# Minibinder swaps against a DUF59 domain-containing protein

A phenylalanine set between a proline and a glycine is the most distinctive residue of this site on a DUF59 domain-containing protein from Acidimicrobiia. Around it lie further prolines, valine-rich strands and several charged side chains.

Target sequence: MESGLSLALSAEHERAETADRRVGSVTGNVRTVLAIDVIDALRGVDDPEYPGVSVVDMGMIASAEVADRRATVELITTFSGCPAHDVITTDIVAAVGALDGIDHVEVRRSTERWDTARLSDHARAVMTREFTVSVALPGKPTECPRCGAAALVEQSPFGPARCRAVHRCGACGEVVEVLRS

Starting 66-residue minibinder: SRYERAIAEARMLIVKLFAEKPEKKRELPDFLNDFFRYVLENLELFKTGEEIVEYGRREAREFLSQ

Here is the predicted structure of the unmutated complex.
Amino acid sequence: MESGLSLALSAEHERAETADRRVGSVTGNVRTVLAIDVIDALRGVDDPEYPGVSVVDMGMIASAEVADRRATVELITTFSGCPAHDVITTDIVAAVGALDGIDHVEVRRSTERWDTARLSDHARAVMTREFTVSVALPGKPTECPRCGAAALVEQSPFGPARCRAVHRCGACGEVVEVLRS
Amino acid sequence: SRYERAIAEARMLIVKLFAEKPEKKRELPDFLNDFFRYVLENLELFKTGEEIVEYGRREAREFLSQ
Repeated sequence: MESGLSLALSAEHERAETADRRVGSVTGNVRTVLAIDVIDALRGVDDPEYPGVSVVDMGMIASAEVADRRATVELITTFSGCPAHDVITTDIVAAVGALDGIDHVEVRRSTERWDTARLSDHARAVMTREFTVSVALPGKPTECPRCGAAALVEQSPFGPARCRAVHRCGACGEVVEVLRS
Repeated sequence: SRYERAIAEARMLIVKLFAEKPEKKRELPDFLNDFFRYVLENLELFKTGEEIVEYGRREAREFLSQ
């Protein structure tokens, strides 16, 4: 399910931006940066573990806000202590800080837990096609992305927080990364 | 398991190394599959998680060097 909080927050921020645009939104040569501009910049920041999938498509953005030329991005971790988070934070600061009209970028860790429902359809498609990933959904058998058989057998979890495991397909022998909540 | 973090680290390192060679991008999925298969089939032969990470790094660099 691709309807993560970042998509909902984008819709909410989009309405607020429209209202703000009617009240003194232009200062000098530069338009006021709005929350939607921050989200659009974040679409250019990839998860380094899945190149081609942005942090937005991964469902890692709980909120993005702008006040007084300061952007605040709330980031949901897929697991604690991951070096990927430091890289992502650095890339977020660089991408959002490049927006004309932003003087400061703060990235805060969200208390929300990541789960697979936060993945966009684009994320799922790229992960399946480019990384041999199946996403486990509650109440549904998980199918091998190569042959379609519901024959995946877990071999080992990997990474903290039980989000990922390596499986082997009992039908075709393919080794498959399974994402689960 | 002590190996869960090492497998994740190795995977991330492999992906980073392939990013340095965009012309090899299409090979990444099969390489990752081979990496996971080898580690799973030989898990008892790795004494530490750091050996898994080093194995992944070495094999990726060798593959990318042709």

All structures and binding effects described here are computed, and none is measured experimentally. Each trial applies swaps to the reference, the best design so far, which changes only when a variant outscores it. Of the residues discussed, those numbered up to 43 are the binder's, and those from 48 onward are the target's.

## The binder helices

Trial 1, R11G+N33L, alters helices 1 and 2 of the starting design, which has no reliable placement and thus no assignable contacts. The variant scores below it and is also unplaced, so contacts offer no explanation.

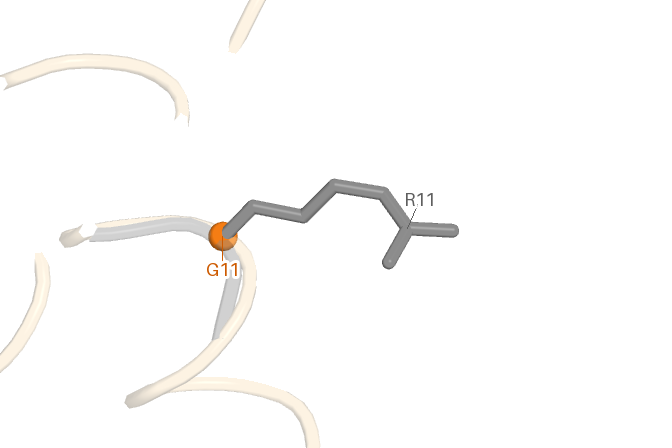
R11G, with the old binder overlaid on the new pose, shows the old side chain in gray and the new residue in orange, while target residues, blue in close-ups, are too distant to draw. These views use one predicted model apiece and draw its polar contacts as dashes; the text counts only contacts that most of the models share.

Trial 2, A8Y+P29E+F36R, enlarges Ala8 on helix 1 and charges two helix 2 positions. It is expected to be a weaker binder, again without a dependable pose.

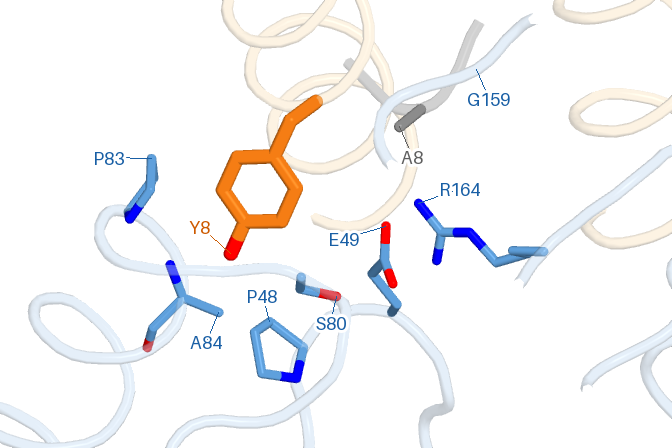
A8Y is shown with target Pro48, Glu49, Pro83 and Arg164.

In trial 3, F36G+R37E removes an aromatic ring from helix 2 and reverses the neighboring charge. The modelled interaction gets weaker, and the placement stays uncertain.

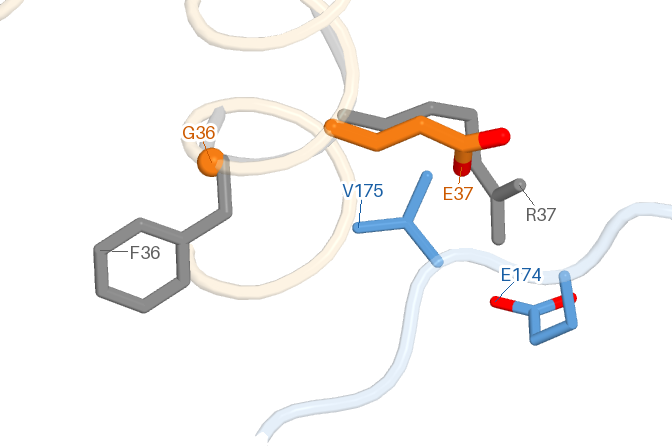
F36G+R37E appears with target Glu174 and Val175, the old binder overlaid on the new pose.

Trial 4, F36T+L40N, makes two hydrophobic helix 2 residues polar. It scores below the reference. No pose is trustworthy, though losing nonpolar surface may contribute.

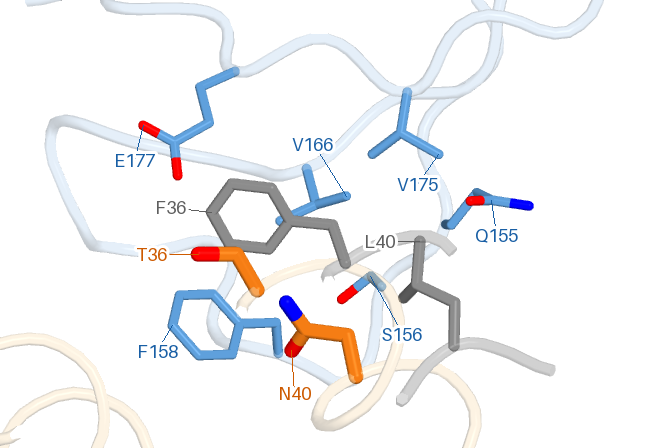
F36T+L40N is shown with target Phe158, Val166, Val175 and Glu177.

## The Pro83 patch and the strand face

Trial 5, R5N+A8S+M12I, changes three residues along one face of helix 1, none with a known partner. The variant is expected to be a far stronger binder and becomes the reference. In a now well-defined pose, Asn5 and Ser8 lie against target Pro83, Ser8 hydrogen-bonds to Glu49, and Ile12 packs against Pro48, Pro83, Ala84 and Val87. Compact side chains plausibly let the helix settle onto this largely nonpolar patch, but no single swap can be credited.

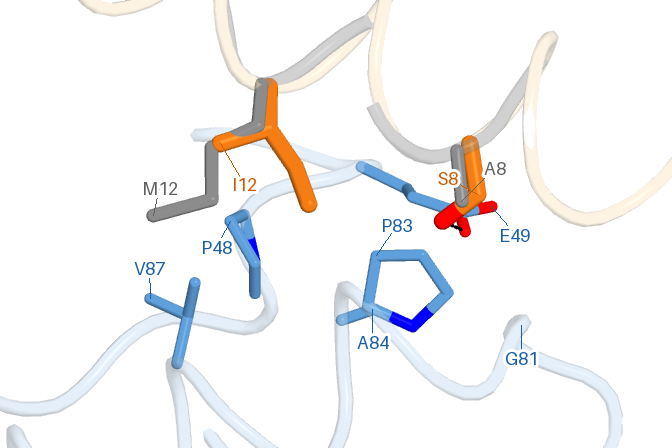
A8S+M12I appears with target Pro48, Glu49, Pro83, Ala84 and Val87, the old binder overlaid on the new pose.

Trial 6 is N33E+F36A. Binder Asn33 hydrogen-bonds to Thr132 and the Glu130 backbone and touches Phe131, while Phe36 rests on Phe158 and Glu177. The modelled interaction gets much weaker, and the pose becomes unreliable. Removing the ring probably leaves a gap, and Glu33 may be repelled by nearby target glutamates.

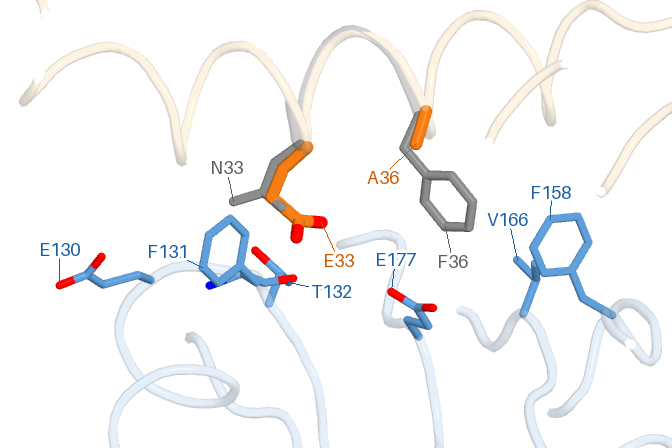
N33E+F36A is overlaid on the reference pose with target Glu130, Phe131, Thr132 and Phe158.

Trial 7, E4R+E41R, replaces binder Glu4, which touches Phe158, Gly159 and Pro160, and Glu41, which forms a salt bridge with Arg168. The variant scores about level with the reference, which stays. Arg4 hydrogen-bonds to the Gly159 backbone. Arg41 reaches Val175 and the Gly173 backbone but sits near the like-charged Arg168. Gains and losses may cancel.

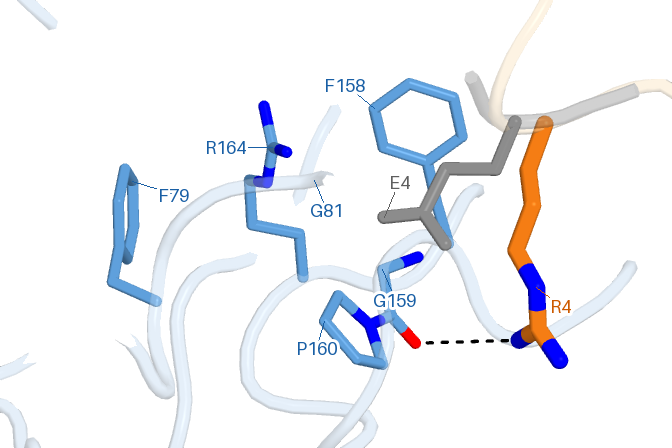
E4R is shown with target Phe158, Gly159, Pro160 and Arg164.

In trial 8, S1A+N5S alters Ser1, which grazes Phe158, and Asn5, which lies against Pro83. A weaker binder is expected. Ala1 brushes Phe158 and Gly159, Ser5 scarcely reaches Pro83, and Ser8 leaves that proline while gaining a hydrogen bond to Arg164. Thinner coverage of Pro83 is a likely cost.

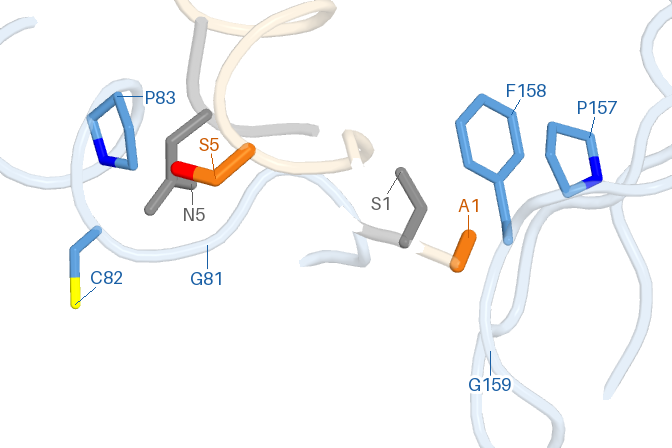
S1A+N5S is shown with target Pro83, Phe158 and Gly159.

Trial 9, I12R+F36R, puts arginines in place of Ile12, on the Pro83 patch, and Phe36, against Phe158 and Glu177. It scores far below the reference and has no dependable placement. Long, charged side chains probably suit these packed positions poorly.

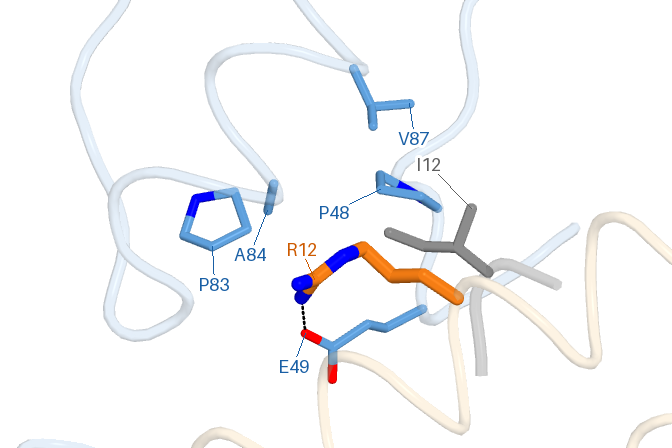
I12R is shown with target Pro48, Glu49, Pro83, Ala84 and Val87.

## The loops around Pro51 and Phe131

Trial 10, S8H+L28Q, replaces Ser8, the partner of Glu49 and Pro83, and Leu28, which covers target Pro51. The modelled interaction gets much weaker, with no settled pose. Histidine may crowd position 8, as tyrosine may in trial 2, and glutamine offers Pro51 a less hydrophobic surface.

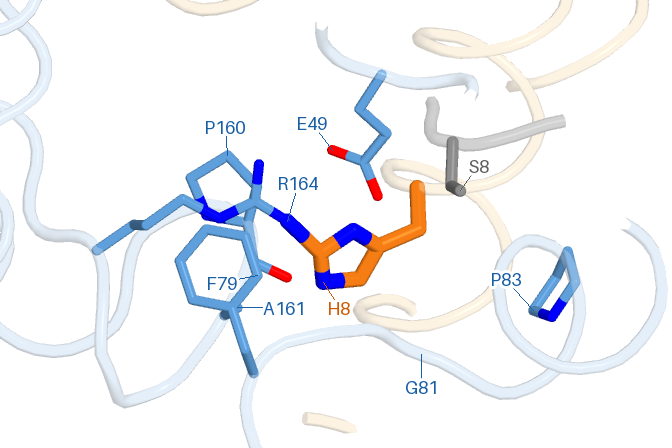
S8H is shown with target Glu49, Pro83 and Arg164.

Trial 11 is P29R+N33H. Binder Pro29 packs against Glu130 and Phe131, and Asn33 engages the same stretch through Thr132. The variant scores below the reference. Arg29 forms a salt bridge with Glu130 and His33 hydrogen-bonds to Glu174, but neither touches Phe131, and Ser8 slips off Pro83. The new polar contacts apparently do not repay the lost packing.

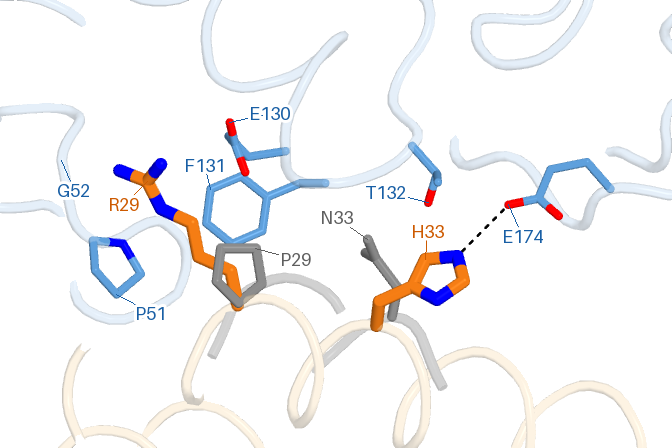
P29R+N33H is shown with target Glu130, Phe131, Thr132 and Glu174.

In trial 12, V15I+P29K enlarges Val15, which touches Pro51, and replaces Pro29 beside Glu130 and Phe131. It is expected to be a weaker binder. Ile15 adds contact with Glu49, and Lys29 touches Glu130 and hydrogen-bonds to the Arg129 backbone. However, Leu28 leaves Pro51, and positions 29 and 33 both lose Phe131, suggesting that helix 2 sits less snugly.

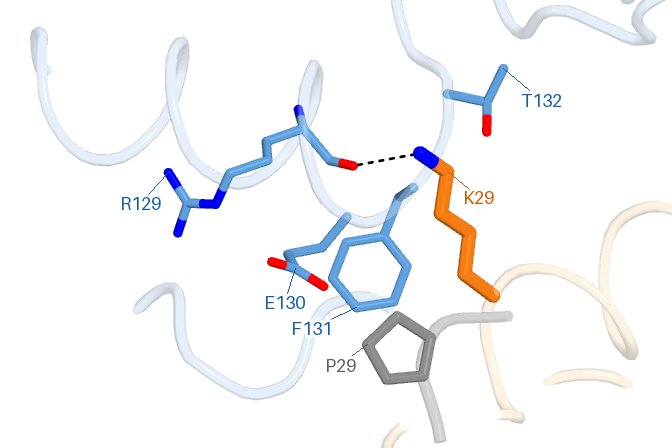
P29K is shown with target Arg129, Glu130, Phe131 and Thr132.

Trial 13, V15I+L28Q, alters two residues that rest on Pro51. It scores far below the reference, and its placement is uncertain. Since Ile15 is compatible with a defined pose in trial 12, Gln28 is the likelier cause.

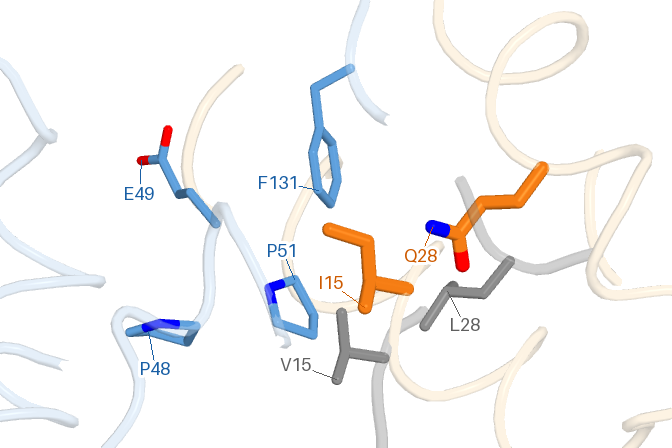
V15I+L28Q is shown with target Pro48, Glu49, Pro51 and Phe131.

Trial 14 is R11T+V15K+E41Y. Binder Arg11 forms salt bridges with Glu49 and Glu177 despite lying near Arg164, Val15 touches Pro51, and Glu41 pairs with Arg168. The modelled interaction gets much weaker, leaving no reliable pose. Losing Arg11 and placing a charge on Pro51 are both plausible causes, whereas trial 7 suggests that the Glu41 bridge is dispensable.

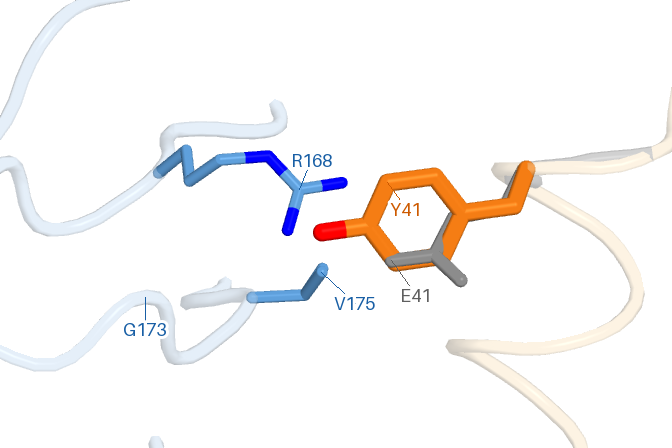
E41Y is overlaid on the reference pose with target Arg168, Gly173 and Val175.

## Phe158 and the neighboring surfaces

Trial 15, E4H+L40V, replaces Glu4, against Phe158 through Pro160, and Leu40, against Val166. The variant scores above the reference and takes its place. His4 packs against Phe158 and hydrogen-bonds to the backbone there and at Gly159, while its own backbone bonds to Arg164. Val40 touches Phe158, Val166 and Val175, and binder Tyr3 also reaches Phe158. Fuller enclosure of this ring may outweigh Asn5 leaving Pro83, though neither swap is tested alone.

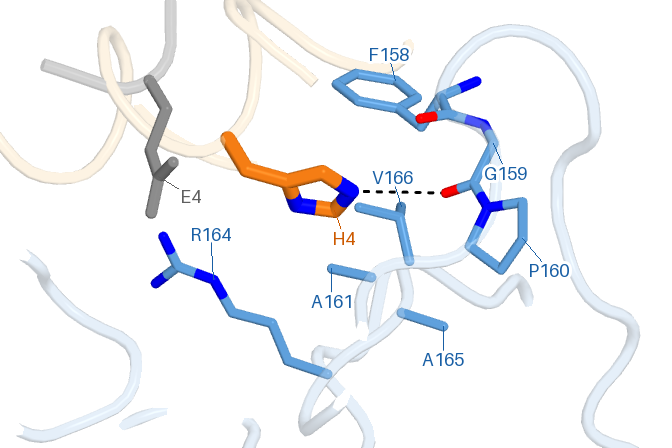
E4H is shown with target Phe158, Gly159, Arg164 and Ala165.

In trial 16, I12F+L28M changes Ile12, now against Pro48, Glu49, Pro83 and Ala84, and Leu28 on Pro51. A far weaker binder is expected, and no clear pose emerges. Both replacements are hydrophobic, so shape probably matters: phenylalanine is bulkier, and methionine is unbranched and more flexible.

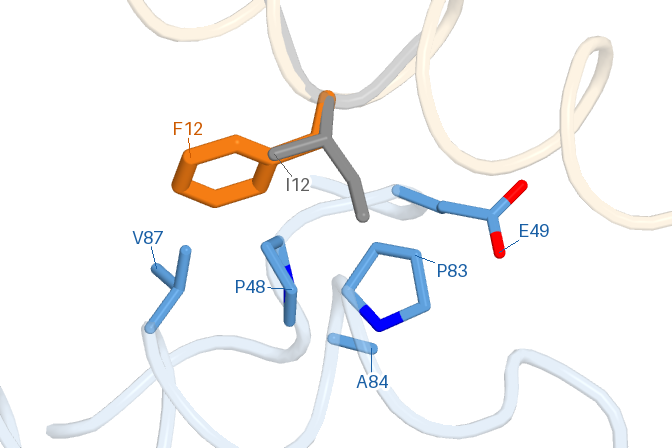
I12F is overlaid on the reference pose with target Pro48, Glu49, Pro83 and Ala84.

Trial 17 is N33Q+F36Y. Asn33 contacts Glu130 through Thr132, and Phe36 now lies across Val166, Val175, Val176 and Glu177. The modelled interaction is essentially unchanged, and the reference stays. Gln33 hydrogen-bonds to Glu174 and the Val175 backbone, Tyr36 keeps Val175 and Glu177, and His4 loses its hold on Phe158 and Gly159. Retaining an amide and an aromatic ring may explain the tolerance.

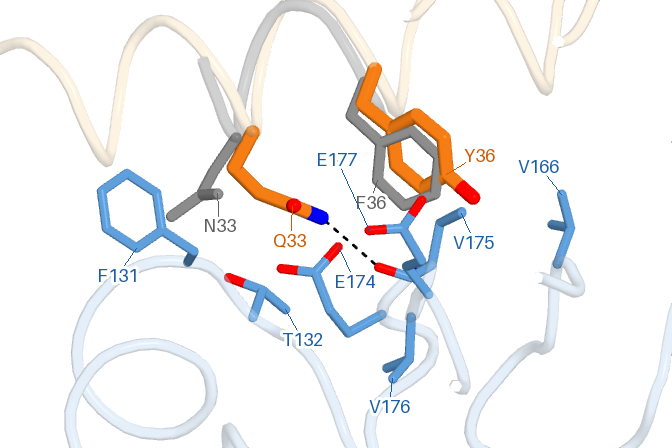
N33Q+F36Y is shown with target Thr132, Glu174, Val175 and Glu177.

Trial 18, E9L+E41T, replaces Glu9, which has no persistent target contact, and Glu41, the partner of Arg168. The variant is expected to be a stronger binder and becomes the reference. Leu9 packs against Pro83, while Thr41 only brushes Arg168 and Val175. Added nonpolar cover on Pro83 is a plausible reason, although the swaps are not separated.

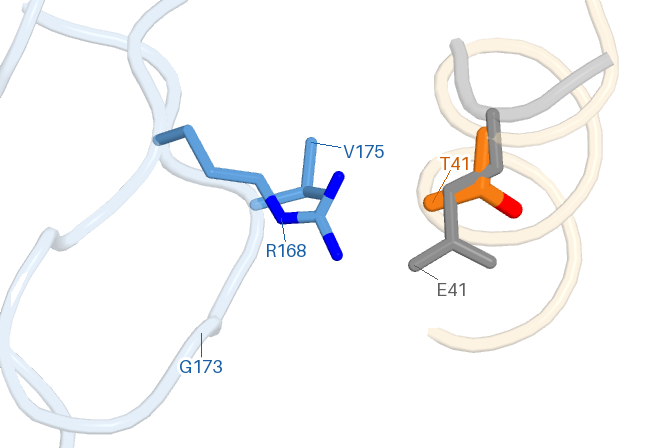
E41T is shown with target Arg168, Gly173 and Val175.

## The whole interface

The best design overall comes from trial 18 and carries E4H+R5N+A8S+E9L+M12I+L40V+E41T. It scores far above the start and has a confidently predicted interface.

Final sequence: SRYHNAISLARILIVKLFAEKPEKKRELPDFLNDFFRYVVTNLELFKTGEEIVEYGRREAREFLSQ

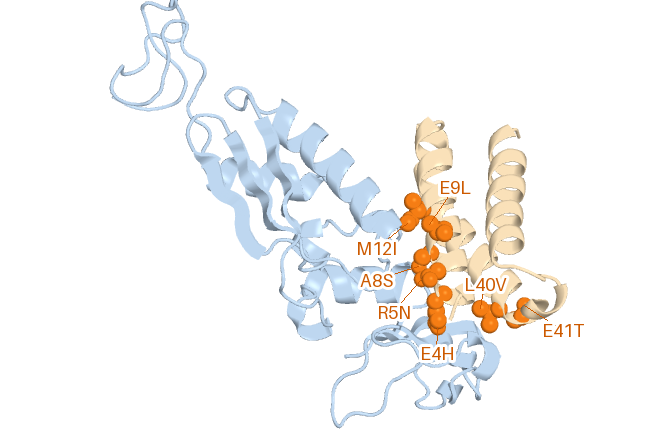
The final complex shows the target in pale blue, the binder in pale orange and side chains that differ from the start as orange spheres.

Because every trial combines swaps, preferences at single positions remain inferences. On helix 1, the predictions favor a small polar residue at position 8, where serine bonds to target Glu49 and Arg164, with branched aliphatic Leu9 and Ile12 covering the Pro83 patch. Binder Arg11 bridges Glu49 and Glu177. Target Phe158 is enclosed by binder Ser1, Tyr3, His4, Ile7, Val40 and Leu43, with histidine supplying both a ring and a backbone hydrogen bond.

Target Pro51 appears to want aliphatic cover from Val15, Leu28 and Leu32. Along helix 2, the predictions favor Pro29 against Phe131, an amide at 33, an aromatic ring at 36 and valine at 40 over the target's strand valines. Binder Arg37 pairs with Glu174, while a salt bridge from position 41 seems unnecessary.

The predictions disfavor rings at positions 8 and 12, charges at 12, 15 and 29, replacing Arg11 or Leu28, and removing the ring at 36. Overall, they favor close nonpolar packing on the target's prolines and phenylalanines over extra polar contacts gained at its expense.